Mutating a helical minibinder against an archaeal TRASH domain protein

The target is a TRASH domain-containing protein from Archaea, and the sequence used here may be just one domain of it. The binder is a 78-residue minibinder.

Target sequence: MKVAEKGCAICQATWGDYWEEIEGQRMFFCCDICAIEFKNMINEVKKRTGWKTIDEIKMTGNYRGRECLALYQGKKYPFNIRFDSKGGISLFSELDI

Starting binder: SKLIKFKSSNDFIRFLHRNPEVMDGFIALVREKLAKEGKASEDNVNAAMGKYIEELKHLKAKSPAEVLRIIRRHIFGN

Computed backbone of the complex, before any changes:
């Protein structure tokens, strides 16, 4: 799965040192909360799309709201997401293109 | 009132993530400090954030607002 080129997979921050294996891949996060956010996000995308894997997730924005695009075998799934302070999903909405 | 304190740098980073207004303020203070020294690149801000988090990981505060005041005092002195 392709994610941010630098820094934390959620917030892109380069401080911190939290690493976790997700889907056979070691991923960098600034802290464990961002890892929880990421796992909840990919599980929700798979649940809504029926996809078995995700090839790439593109993200913009910040803690107030993230605009995202999940990619799988040329298929696109655009969505907005927001997390609570514990890494749970507080808002998830599919976007119209 | 509950006392805010951290067991580690990771615990402090978790607090910053849970309190994004404090994180935004912290980054702004670091950027301001480095800009006054003519050093405000993204790489330098990121390195300074890591340094200050390690230096400040043992702070104690009564509120998120006090955390930010302690951070300001540490970065700019006095």
């Amino acid at each position: 799965m392709k994610v941010a080129e630098k820094g934390c997979a959620i917030c892109q921050a380069t401080w911190g040192d939290y690493w976790e294996e997700i889907e056979g891949q070691r991923m960098f996060f600034c802290c464990d909360i961002c890892a929880i956010e990421f796992k909840n996000m990919i599980n929700e995308v798979k649940k809504r799309t029926g996809w078995k894997t995700i090839d790439e997730i593109k993200m913009t924005g910040n803690y107030r709201g993230r605009e995202c695009l999940a990619l799988y075998q040329g298929k696109k799934y655009p969505f907005n997401i927001r997390f609570d302070s514990k890494g749970g999903i507080s808002l998830f909405s599919e976007l119209d293109i | 009132s509950k006392l805010i304190k951290f067991k580690s740098s990771n615990d402090f980073i978790r607090f910053l993530h849970r309190n994004p207004e404090v994180m935004d303020g912290f980054i702004a203070l670091v950027r301001e400090k480095l800009a006054k020294e003519g050093k405000a690149s993204e790489d330098n801000v990121n390195a300074a954030m890591g340094k200050y988090i390690e230096e400040l990981k043992h702070l104690k505060a009564k509120s998120p607002a006090e955390v930010l005041r302690i951070i300001r005092r540490h970065i700019f002195g006095n």

Much of the site is made of target loops, which carry K6, T14, W15, C30, C31, Y63 and R64. The target also contributes a helical stretch with D32, I33, C34 and E37. The starting binder sets helix 1 against the cysteines and that stretch, helix 2 against target Y63 and W15, and helix 3 against target T14 and W15.

All structures and outcomes here are computed, and none is confirmed by experiment. Each step mutates the best binder so far, called the reference, and is compared with it. Residues belong to the binder unless marked as the target's.

1. What N46→Q produces is predicted binding that is about unaltered. On helix 3, N46 already rests against target T14 and hydrogen-bonds to it. The longer glutamine does the same, adds a bond to that residue's backbone and reaches target W15. The extra contacts bring no clear benefit, so N46 stays.

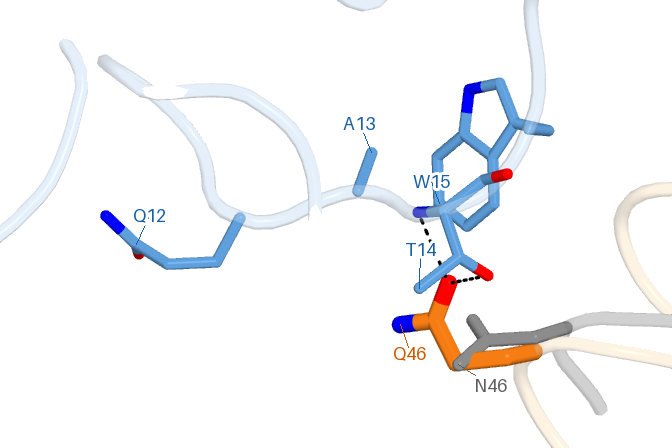
N46→Q beside target T14 and W15, with the old side chain in gray, the new one in orange and target residues in blue. Throughout, dashed lines are the polar contacts of just the one model drawn; the text goes by what most predictions agree on, which may be fewer bonds.

2. With H17→W and N46→T, modelled engagement with the target fades, and both are dropped. H17, on helix 1, lies against target C31, I33 and C34 and hydrogen-bonds to target E37. The variant cannot be placed reliably. Tryptophan may be too bulky there, or threonine too short to bond with target T14.

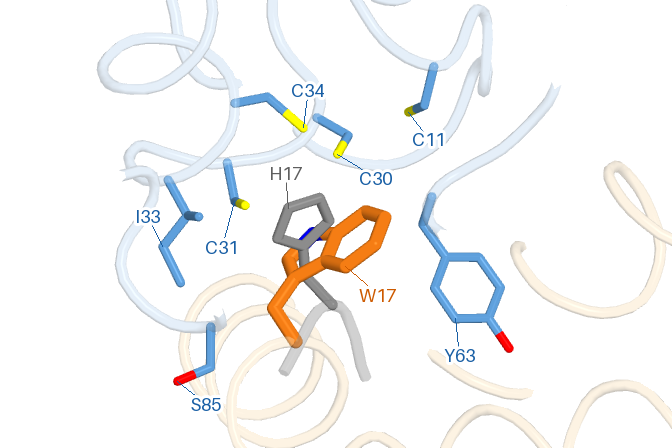
H17→W near target C31, I33 and C34.

3. One would expect the variant with I13→Y and R18→E to bind more weakly than the reference, which stands. On helix 1, I13 nestles against target W15, C30 and C31, while R18 leans on target I33 and S85. No dependable arrangement emerges for the variant. Tyrosine could crowd the first patch, and glutamate adds negative charge near an acidic part of the target.

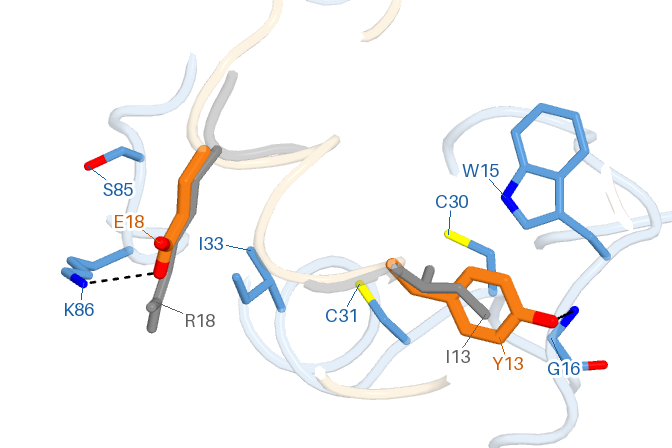
I13→Y and R18→E with target W15, C30, C31, I33 and S85.

4. Together, N10→L and H17→K render the binder more potent in predicted binding, and this variant becomes the reference. N10, on helix 1, only grazes target C30, C31 and D32, whereas leucine settles against target C31. K17 keeps the histidine's packing partners and turns the hydrogen bond with target E37 into a salt bridge. These gains plausibly outweigh the lysine's closeness to positively charged target R66 and the loss of R18's contact with target S85, though neither mutation can be credited alone.

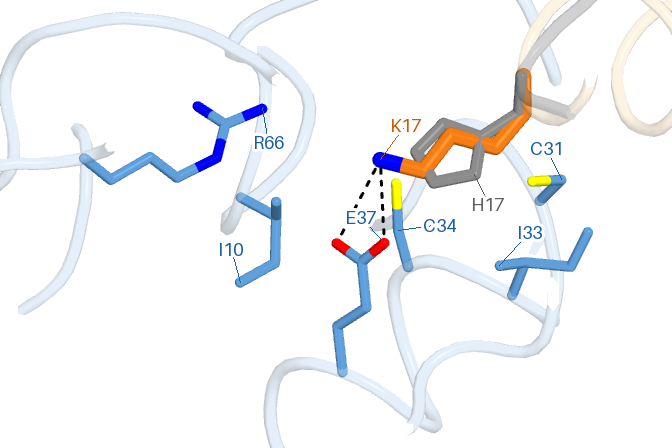
H17→K among target C31, I33, C34, E37 and R66.

5. Applied to the reference, K17→V, D43→Y and M49→F strongly disfavor predicted binding and are discarded. The variant's position on the target is uncertain, but valine cannot form the salt bridge to target E37. On helix 3, aromatic rings may also fit poorly where D43 skims target K6 and M49 meets target W15.

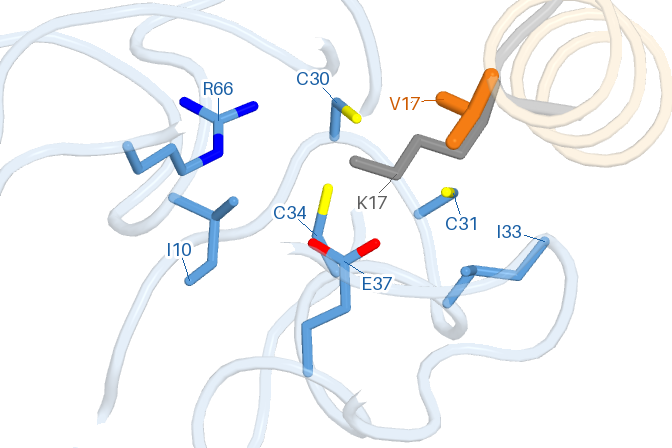
K17→V, laid onto the earlier design's pose, near target C31, I33, C34 and E37.

6. What L10→Q produces is tighter predicted binding, so Q10 is carried forward. Leucine's contact with target C31 gives way to a hydrogen bond with the backbone of target C30. The gain comes even though I13 loses contact with target C31 and R14 with target I33, suggesting that this loop suits a polar side chain long enough to reach its backbone.

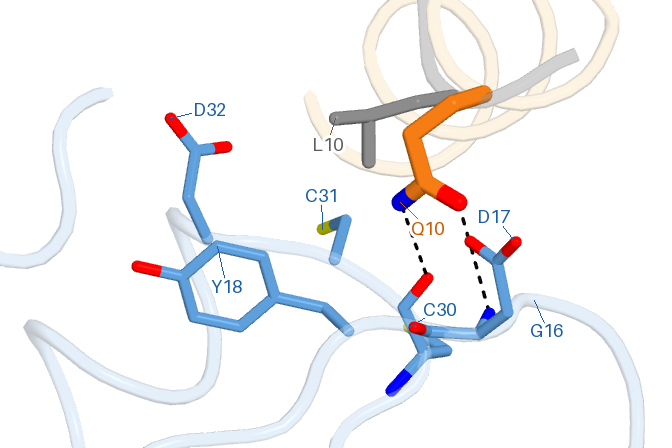
L10→Q beside target G16, D17, C30 and C31.

7. With N46→D, computed engagement remains roughly steady, and the reference is unchanged. In this reference N46 simply rests on target T14, while aspartate also hydrogen-bonds to its side chain and backbone. As in step 1, added bonds here bring no clear gain, perhaps because they only repay the cost of shedding water.

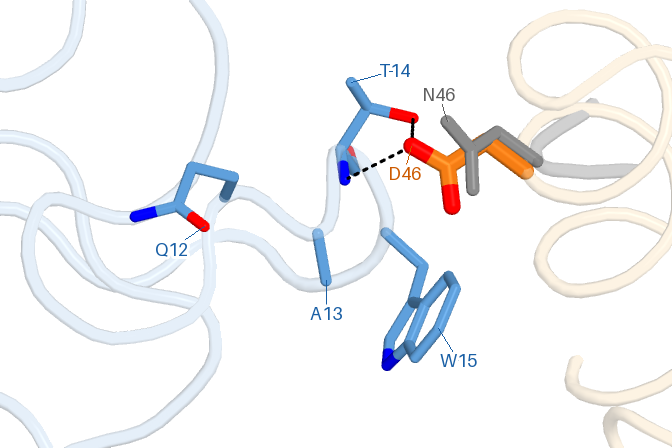
N46→D next to target A13, T14 and W15.

8. One would expect the variant with K17→A, I27→V and N46→I to bind far more weakly, and it is set aside. There is no trustworthy model of its complex. Chemically, alanine gives up the salt bridge to target E37, valine shortens a helix 2 contact with target W15, and isoleucine offers target T14 no polar group. Any of these could contribute.

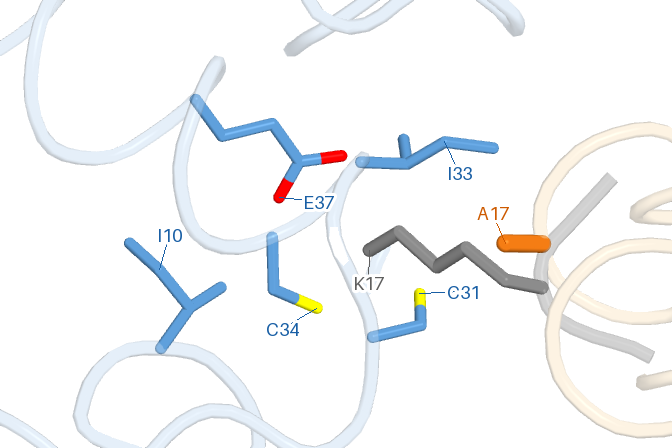
K17→A facing target C31, I33, C34 and E37.

9. R18→P with D43→E leaves the binder much less potent in predicted binding, and neither is kept. In the reference, R18 touches target I33 and D43 forms a salt bridge with target K6. The new contacts cannot be read reliably. Proline is the natural suspect because it disrupts helices, whereas glutamate preserves the charge, but this step does not separate them.

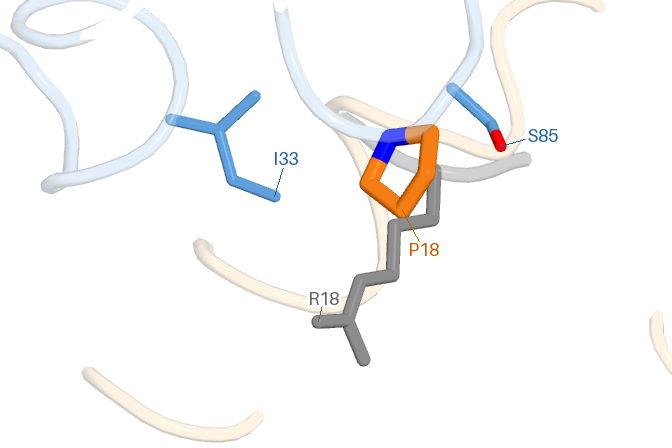
R18→P near target I33 and S85.

10. Applied together, I27→K, V30→T and N46→D favor predicted binding, and all three enter the reference. On helix 2, position 27 loses its packing against target W15, and neither K27 nor position 30, before or after, holds a lasting target contact. D46 bonds to target T14 as in step 7, and now also hydrogen-bonds to target W15, including through its own backbone. Since N46→D alone is neutral, the helix 2 mutations seem to matter, possibly by letting helix 3 settle differently against the loop.

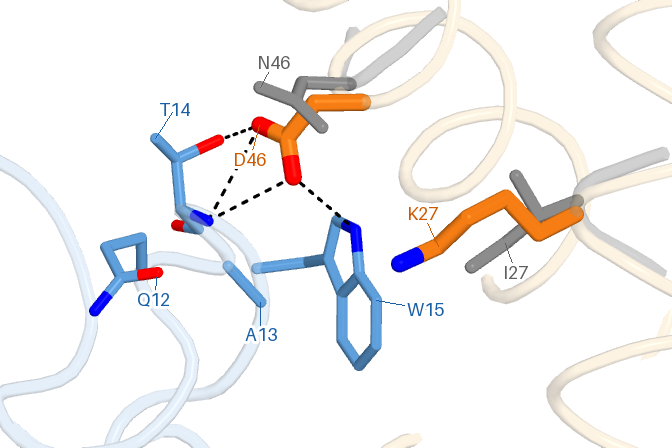
N46→D and I27→K with target T14 and W15.

11. What D46→A produces is far weaker predicted binding, so D46 stays. Alanine loses the hydrogen bonds to target T14 and W15 and only brushes those residues. A new bond from Q10 to target D17 does not compensate. Because the mutation comes alone, it is good evidence that this reference depends on the polar contacts at position 46.

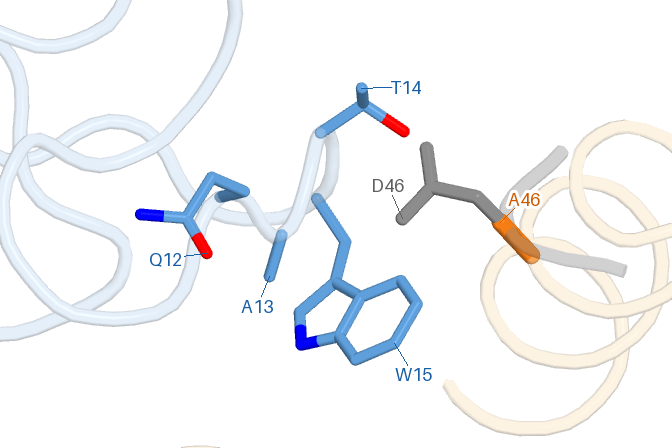
D46→A beside target T14 and W15.

12. With Q10→K, R14→H and D46→W, modelled engagement fades sharply, and the reference stands. There, Q10 bonds to the backbone of target D17 and C30, R14 on helix 1 forms a salt bridge with target D32, and D46 holds target T14 and W15. The variant finds no convincing placement, plausibly because all these polar contacts are disturbed at once.

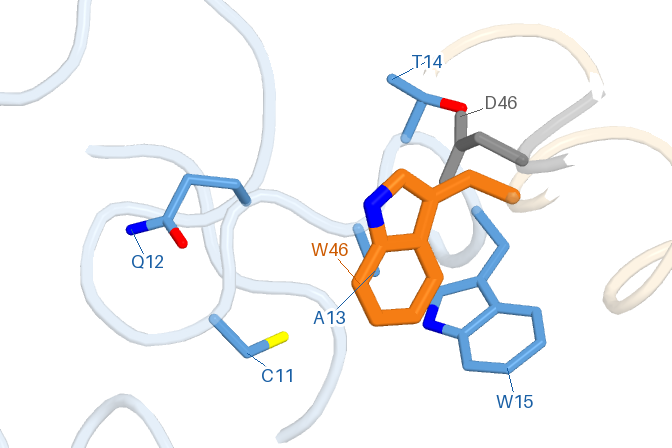
D46→W near target A13, T14 and W15.

13. One would expect the variant with Q10→N and G50→Q to bind far more weakly, and it is dropped. Its binding geometry is unresolved. Asparagine keeps the amide but is a carbon shorter, so it may miss the target backbone. G50, on helix 3, sits just within reach of target W15, where there may be no room for glutamine.

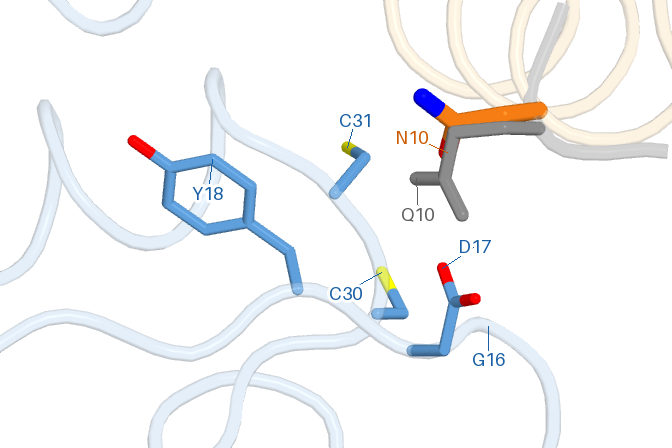
Q10→N with target G16, D17 and C30.

14. Q10→H, K17→H and P20→V render the binder much less potent in the prediction, and none is retained. H10 trades the backbone bonds for packing against target Y18 and C31 and a hydrogen bond to target D32. H17 touches target C30 and C31 but lacks the lysine's contacts with target I33, C34 and E37. On helix 2, V20 meets target Y63 as proline does, and elsewhere R18 regains target S85. The lost salt bridge and backbone bonds are plausible causes.

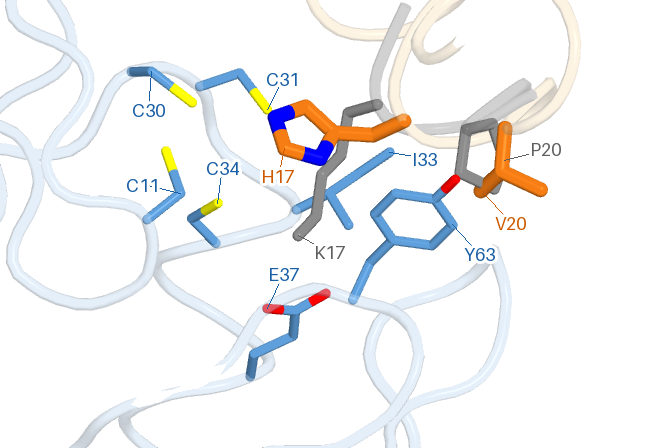
K17→H and P20→V with target C30, C31, E37 and Y63.

15. Applied to the reference, I13→N and R14→Y strongly disfavor predicted binding, so both are rejected. With the variant's complex too uncertain to interpret, only the old contacts offer clues. Asparagine puts a polar group where I13 lies against target W15 and C30, and tyrosine cannot replace the charge that R14 offers target D32.

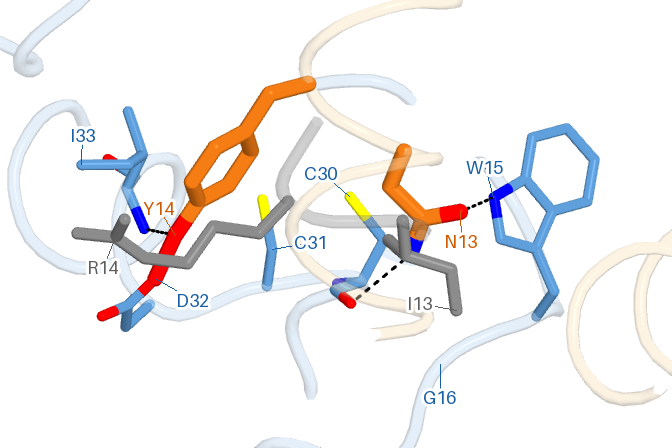
I13→N and R14→Y near target W15, C30 and D32.

16. What M49→Y produces is much weaker predicted binding, and the reference is kept. Tyrosine still contacts target W15, but M23 on helix 2 loses its packing against that tryptophan, and D46 its packing against target T14. Q10 gains a bond to target D17, which is not enough. The large, rigid ring may be pushing neighboring contacts apart.

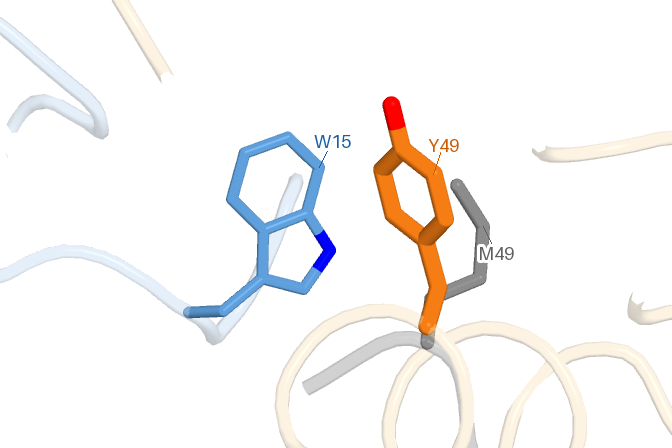
M49→Y against target W15.

17. With M49→V and L59→M, predicted engagement intensifies, and both are kept. Valine contacts target W15 just as methionine does, while position 59, in a loop, has no persistent target contact with either side chain. The contacts alone do not explain the gain. A compact residue may fit better beside the tryptophan, consistent with step 16, but an indirect effect of M59 cannot be excluded.

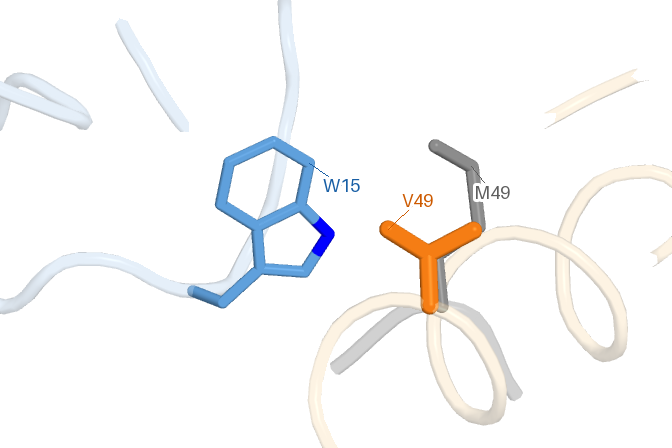
M49→V against target W15.

The best design overall comes from step 17 and is predicted to bind far better than the starting binder. It carries N10→Q, H17→K, I27→K, V30→T, N46→D, M49→V and L59→M.

Final binder: SKLIKFKSSQDFIRFLKRNPEVMDGFKALTREKLAKEGKASEDNVDAAVGKYIEELKHMKAKSPAEVLRIIRRHIFGN

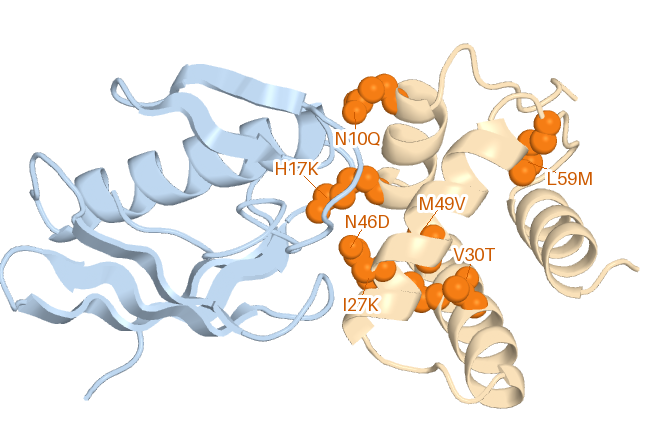
The whole final complex, with the target in pale blue, the binder in pale orange and side chains that differ from the start as orange spheres.

So what does this target want? The predictions favor nonpolar, nonaromatic side chains around target W15, supplied by I13, M23, V49 and I53. They also favor hydrogen bonds to the target's loops, with glutamine at 10 reaching the backbone of target G16 and C30, and aspartate at 46 holding target T14 and W15. Single mutations support both choices, although aspartate comes out ahead of asparagine only in company with K27 and T30.

The favored design also matches the target's charges. K17 pairs with target E37 while lying across target C31, I33 and C34. R14 pairs with target D32, D24 with target R64 and D43 with target K6. P20 and D24 cover target Y63, and R18 rests on target I33. None of these positions is mutated alone, so their individual worth is less certain.

The clearest things to avoid, going by the predictions, are alanine at 46 and tyrosine at 49. Combined mutations also argue, less directly, against removing the positive charges at 14 and 17, putting aromatic or polar residues at 13, shortening Q10, enlarging G50 or placing proline at 18 in helix 1.